# Fitting an antibody Fv to Prosthecochloris acylphosphatase

This site on Prosthecochloris acylphosphatase mixes greasy and charged chemistry. A helix and the C-terminal strand display hydrophobic side chains, with aspartates, arginines and exposed backbone close by. A binder has to cover the nonpolar surface while compensating any polar group that it strips of water.

Target sequence: MEKRVRAEVSGRVQGVGFRMFIFQKAIRLGLVGQVGNLDNGNVAIDVQGSEELVTKLLEAAHSGPPAATVSDITVQPLPLDMAVRDFIITA

Starting Fv: VH: QVQLVQSGAEVKKPGASVKVSCKASGYDFIFYYIHWVRQAPGQGLEWMGYIKPHSGNPKYNEKFKGKATMTSDTSASTAYMELSSLRSDDTAVYYCARQDLDSLGLDYWGQGTTVTVSS VL: DIVMTQSPSTLSASVGDRVTITCKASQSVSKNLAWYQQKPGKAPKLLISDASSLQSGVPSRFSGSGSGTEFTLTISSLQPDDFATYFCQQTKDYPYTFGQGTKLEIK

The predicted pose of the binder on its target:
Amino acid sequence: MEKRVRAEVSGRVQGVGFRMFIFQKAIRLGLVGQVGNLDNGNVAIDVQGSEELVTKLLEAAHSGPPAATVSDITVQPLPLDMAVRDFIITA
Amino acid sequence: QVQLVQSGAEVKKPGASVKVSCKASGYDFIFYYIHWVRQAPGQGLEWMGYIKPHSGNPKYNEKFKGKATMTSDTSASTAYMELSSLRSDDTAVYYCARQDLDSLGLDYWGQGTTVTVSS
Amino acid sequence: DIVMTQSPSTLSASVGDRVTITCKASQSVSKNLAWYQQKPGKAPKLLISDASSLQSGVPSRFSGSGSGTEFTLTISSLQPDDFATYFCQQTKDYPYTFGQGTKLEIK
């Protein structure tokens, strides 16, 4: 079952390799979407793929890379966007 | 040790084409974008675009669409940029550079390839 | 395109001086700003990313600050190795434009 979600990750998550960590996991899992930094200091993940693989990405996001400290992740569903065929890092 | 090694200098006549290579080593090639940046003699740096090795999809500065074609060969860990219909004002040093995907900065650069277009 | 304007274009200074180079963006780039050093005949070298994050191996006398539209690169005590041309680059929106450069010369 295809699923798309937006996750907002709070904590010490910018400037610690978090976007790269998510990008690498998403590519390995074959997921599409994007990850970027928010002005409030959080990281936004917009990810689409099978429910199982999206769940794996979100589980990995709770751990993060070694330098990160994740304090919370909020998740909301999004409408599917079948035109998205890549995973990218945004500013 | 991350390294980007570019192909050697080229001298071309107007109307010709040139293909510059950028061979990467010391890291996993598919996880980093390769950007192309040009520097005309005595001038600053100009961003031309990038190639995403994992998907093969380029992103171009609109100024260089139709002029530049960016590709990659993941089995060879090599990025390419081809310049077509060369003119004298295409004379420049062309750099490849790896994008750090956490900060989006260009953290490792090739040594540059000088392309000279003379009539 | 986001226009990046550096000032000054040329800066003359002596070893030991504190120098500041400014980069202004034509619209907000948040903290998506990198600084590069380039010596003649050489590729640029990344000094600072995300406006203020110092790259590994870059001396601590280099620092960056700012967000939005105005950014500074500061060298707290100039060394002979620091005479070079410095470029800023925004990484917020395509095309990822550079400033025109600031040449730092020995007085």

All structures and binding outcomes here are computed rather than measured, so they may be mistaken. HC and LC mark the binder's heavy and light chains, each numbered sequentially rather than by an antibody scheme. Each mutant is made from the running best and compared with it.

## The light-chain edge and the target helix

LC T91N leaves predicted binding about the same, and the starting design stays the running best. Threonine and asparagine at this CDR-L3 position both only graze target A91, so exchanging one small polar side chain for another changes little.

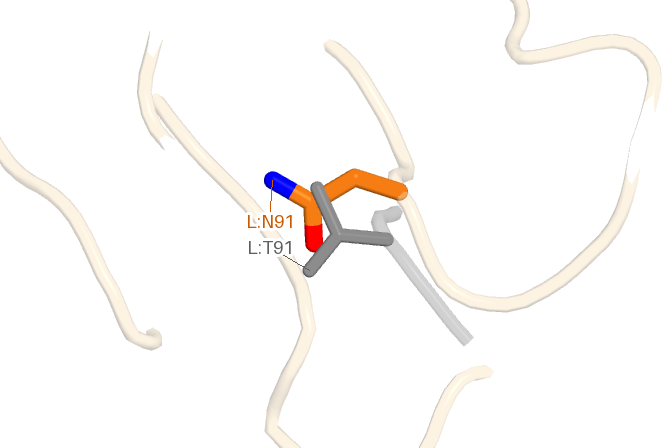
LC T91N, with the old side chain gray and the new one orange; target residues, blue in these close-ups, are too distant to appear here. Here and below, any dashes link polar atoms that lie close in one sampled model; some don't hold up in repeat predictions, and the text doesn't count them.

HC F31T is predicted to bind far worse and is dropped. The CDR-H1 phenylalanine lies against Q24, I27 and R28 of the target helix, whereas the mutant cannot be placed reliably. A small, branched threonine probably cannot replace the broad ring, which can cover both an isoleucine and the carbon stems of polar side chains.

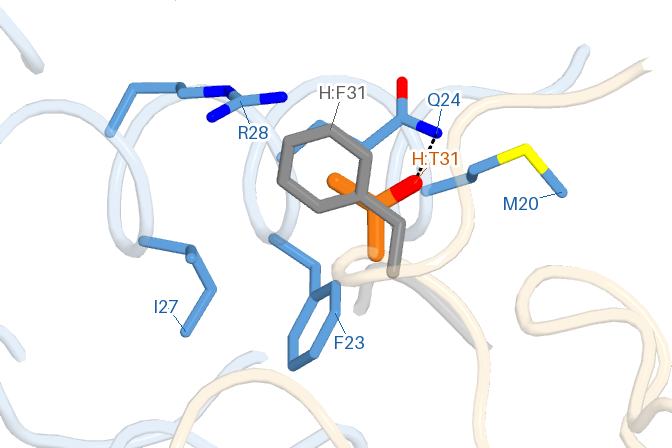
HC F31T beside target M20, F23, Q24, I27 and R28.

HC Y33L+D102S comes out far behind in the prediction, and neither mutation is kept. HC Y33 in CDR-H1 rests on target F23. HC D102 in CDR-H3 sits against target G17, hydrogen-bonds to its backbone, and uses its own backbone to bond with target R19. The mutant has no dependable bound structure, so the cause could be the missing ring, the missing carboxylate or both.

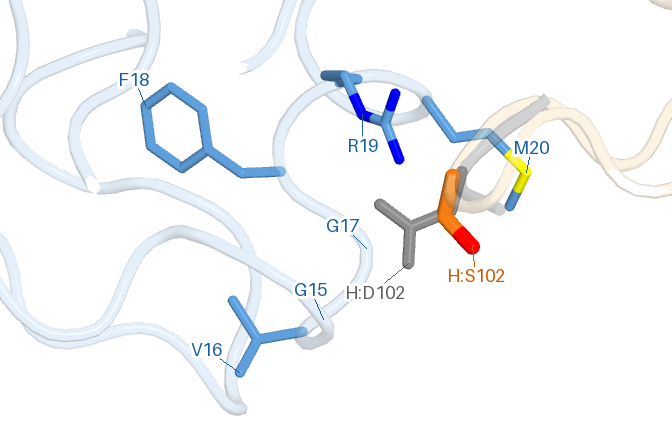
HC D102S beside the target stretch from G15 to M20.

## Around the target's aspartates

With HC K52M, the modelled interaction gets stronger, making this the running best. The CDR-H2 lysine forms a salt bridge with target D86; methionine still touches D86 and also reaches target I88. Elsewhere, HC Y33 gains a hydrogen bond to the target I89 backbone and HC L101 meets target Q24, while HC Y32 and HC D102 lose their packing against target M20 and G17, respectively. One reading is that the salt bridge does not repay the cost of partly burying a lysine.

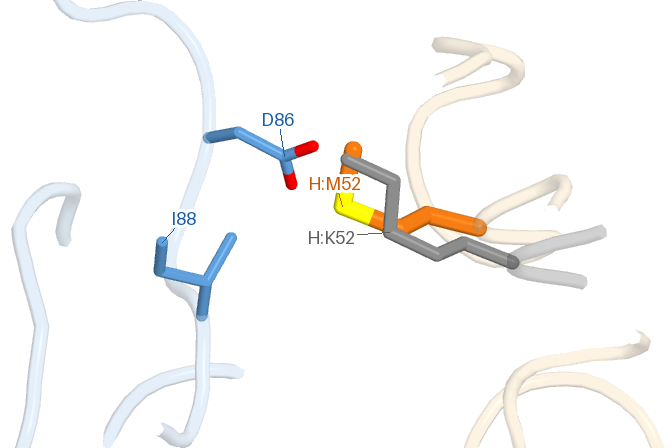
HC K52M with target D86 and I88.

HC S55D is predicted to be severely damaging and is discarded. The CDR-H2 serine hydrogen-bonds to target D86, and aspartate replaces that donor with a negative charge beside another negative charge. Repulsion is the likely problem. The neighbours shift too: HC M52 trades target D86 for F23, and HC H54 loses its contact with that ring.

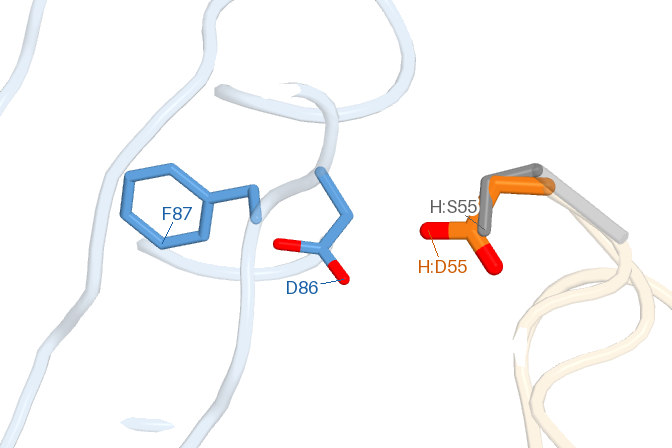
HC S55D with target D86 and F87.

LC K92R comes out level in the prediction, so the lysine stays. This CDR-L3 residue only brushes target D39 and A91, while arginine makes a salt bridge with D39. An ion pair at the rim competes with water, which may explain why the new contact brings no clear benefit.

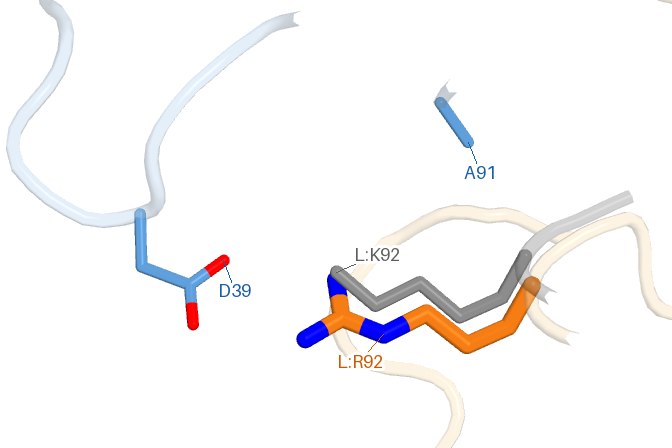
LC K92R with target D39 and A91.

For HC M52H+D102H, the modelled interaction gets much weaker, and the pair is rejected. In the running best, HC M52 touches target D86 and I88, and HC D102 bonds to target G17 and R19. No trustworthy pose emerges with the histidines. An imidazole ring is a poor mimic of either a flexible nonpolar chain or a carboxylate, but the two effects cannot be separated.

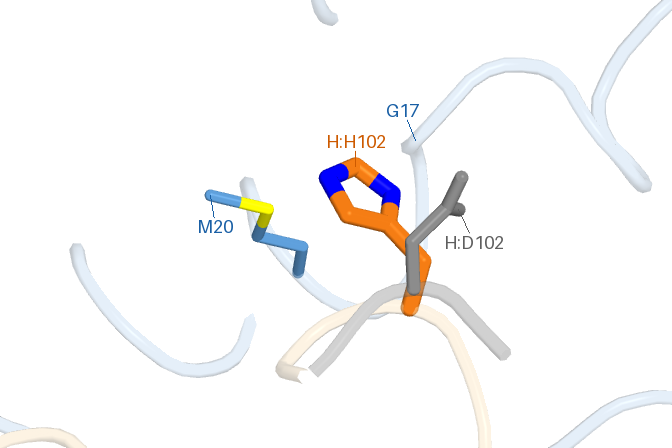
HC D102H, laid onto the earlier design's pose, with target G17 and M20.

## Along the target's C-terminal strand

HC Q99M is predicted to bind better and joins the running best. The CDR-H3 glutamine has no persistent target contact, and methionine only skims target I89, while HC L101 loses its contact with target Q24. These contacts hardly explain the gain, though a less polar side chain may sit more comfortably near the hydrophobic strand.

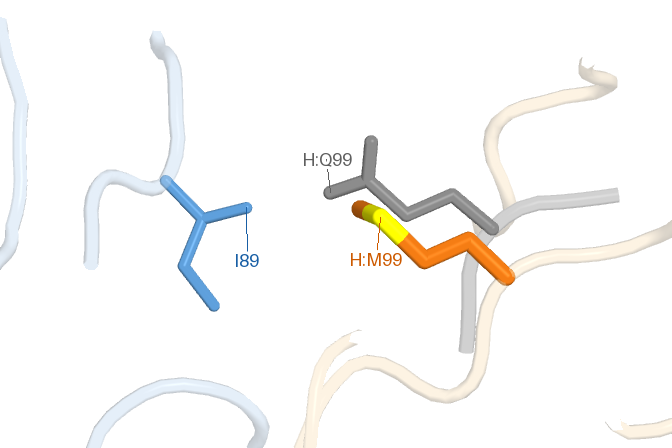
HC Q99M with target I89.

HC S55K+L104V falls far behind in the prediction and is not carried forward. It alters both the serine that bonds to target D86 and the CDR-H3 leucine that leans on target A91. The mutant does not dock convincingly, and this pair alone cannot show which mutation is responsible.

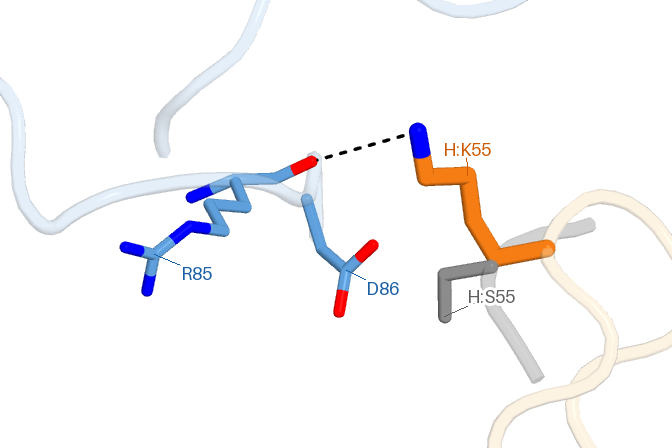
HC S55K with target R85 and D86.

HC L104V by itself is predicted to bind far worse, so leucine stays. Again there is no reliable pose. Valine is shorter and branches nearer the backbone, so it may fail to reach target A91 or may distort the loop. This mutation is enough to account for the preceding result, which leaves the effect of HC S55K unknown.

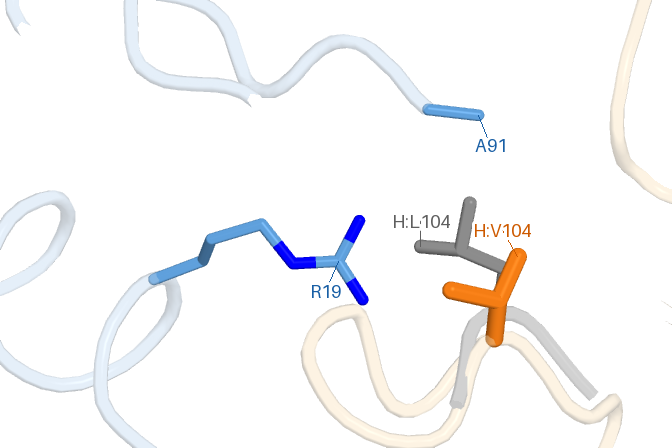
HC L104V with target R19 and A91.

HC Y33I + LC N32I is predicted to be tolerated, with no clear gain, and the running best stands. Isoleucine at HC 33 keeps the contact with target F23 but gives up tyrosine's packing and backbone hydrogen bond at target I89. In CDR-L1, LC I32 settles against target A91, which asparagine only grazes. HC N57 and HC L101 also pick up target D86 and Q24, respectively, so gains and losses may cancel.

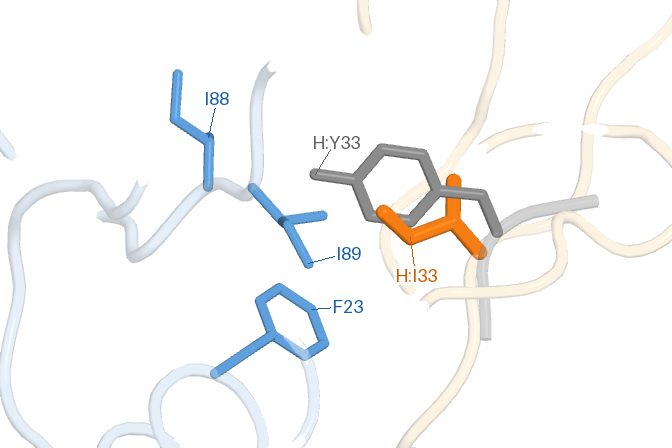
HC Y33I with target F23, I88 and I89.

HC S55R weakens the modelled interaction and is set aside. Although opposite in charge to target D86, arginine makes only glancing contact with it and with target R85, and serine's hydrogen bond is gone. The position seems to need a short, well-placed donor more than a positive charge.

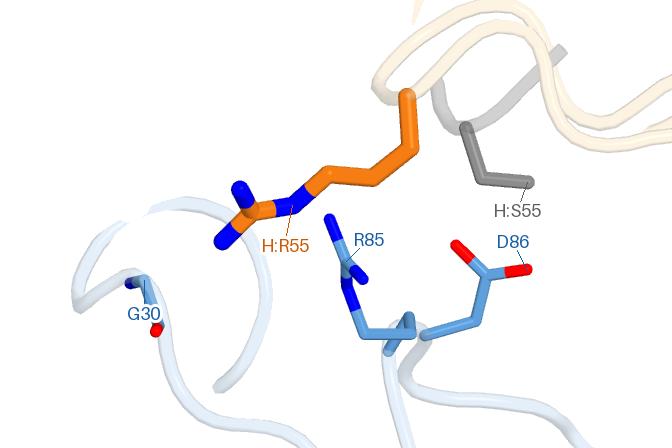
HC S55R with target G30, R85 and D86.

## CDR-H3 and the surrounding loops

HC G105A is predicted to be advantageous and enters the running best. Neither residue at this CDR-H3 position makes lasting contact with the target, but HC L101 regains target Q24. Alanine allows fewer backbone conformations than glycine, so it may help indirectly by steadying the loop.

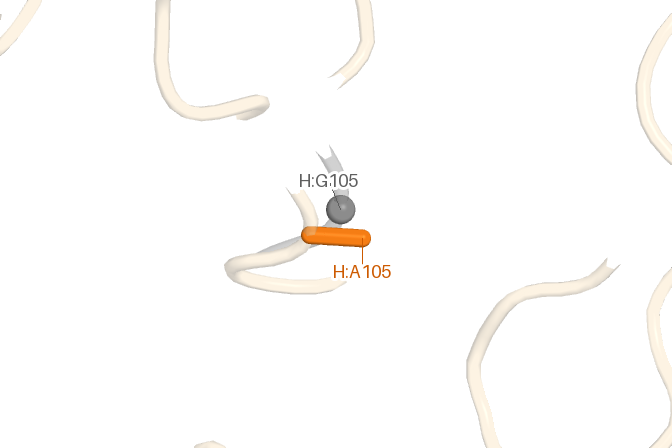
HC G105A, with no target residue near enough to draw.

HC L101P+D102E comes out behind in the prediction, and neither mutation is retained. HC L101 spans target M20, F23, Q24 and I89, whereas proline keeps only M20 and I89. Glutamate preserves the backbone bond to target R19 and adds a salt bridge there, but loses the hydrogen bond to target G17. HC Y32 gains target M20, and HC Y33 stops packing against target I89. Thinner coverage of the helix, the lost hydrogen bond or both could outweigh the new ion pair.

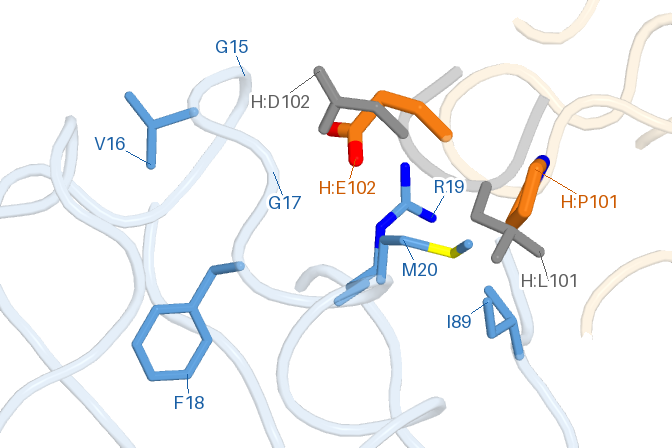
HC L101P+D102E with target G15 through M20 and I89.

HC M52A + LC T91N comes out ahead in the prediction and becomes the running best. By this stage HC M52 rests on target F23. Alanine has no stable target contact, and HC H54 now meets that ring instead. LC 91 still only grazes target A91. The earlier neutral result for LC T91N points toward HC M52A, perhaps because it makes room for the histidine, but neither mutation is tested alone in this background.

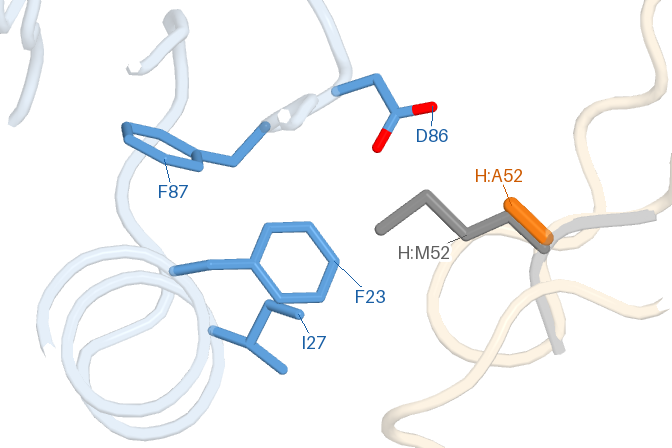
HC M52A with target F23, I27, D86 and F87.

HC L104K is predicted to be highly damaging and is rejected. The leucine now nestles against target I89, T90 and A91, while the lysine mutant finds no credible pose. Lysine has ample length, but it probably brings a charge into a space suited to leucine's nonpolar, forked tip.

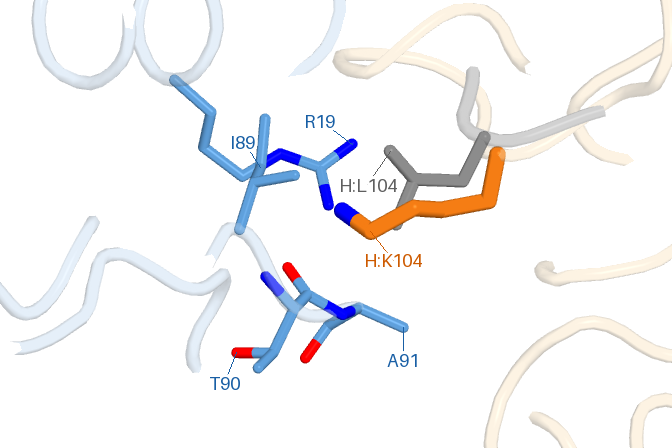
HC L104K, laid onto the earlier design's pose, with target R19, I89, T90 and A91.

## The interface as a whole

The overall best design carries HC K52A+Q99M+G105A and LC T91N. It is predicted to bind far better than the starting Fv, and its interface is modelled with confidence.

Final Fv: VH: QVQLVQSGAEVKKPGASVKVSCKASGYDFIFYYIHWVRQAPGQGLEWMGYIAPHSGNPKYNEKFKGKATMTSDTSASTAYMELSSLRSDDTAVYYCARMDLDSLALDYWGQGTTVTVSS VL: DIVMTQSPSTLSASVGDRVTITCKASQSVSKNLAWYQQKPGKAPKLLISDASSLQSGVPSRFSGSGSGTEFTLTISSLQPDDFATYFCQQNKDYPYTFGQGTKLEIK

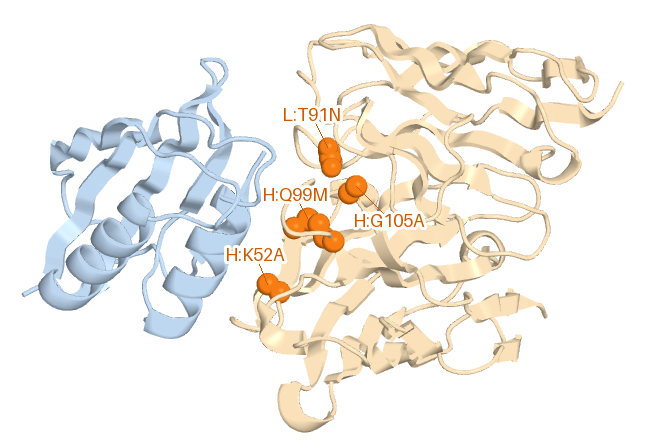
The final complex, with the target pale blue, the binder pale orange and the side chains that differ from the start as orange spheres.

The predictions favor substantial hydrophobic side chains over the target's helix and strand. HC F31 lays a ring across target Q24, I27 and R28, and HC L101 covers target M20, F23 and Q24. HC L104 fits against target I89, T90 and A91, where neither valine nor lysine substitutes. HC Y33 contacts target F23 and bonds to the target I89 backbone, although isoleucine is tolerated there alongside LC N32I.

Around target D86, they favor compact hydrogen-bonding partners: HC H54, S55 and N57, with the histidine also touching target F23 and I27 and bonding to the F87 backbone. At target G17 and R19, HC D102 is the safest choice, with the caveat that it is only ever replaced together with another residue.

The predicted gains come with mutations at positions that end up with little direct contact, and they favor uncharged, nonpolar residues at HC 52 and HC 99 and alanine at HC 105. The models argue against shrinking HC F31, shortening or charging HC L104, and putting an acid or a long basic side chain at HC 55. They also give no reason to prize a salt bridge for its own sake on this surface.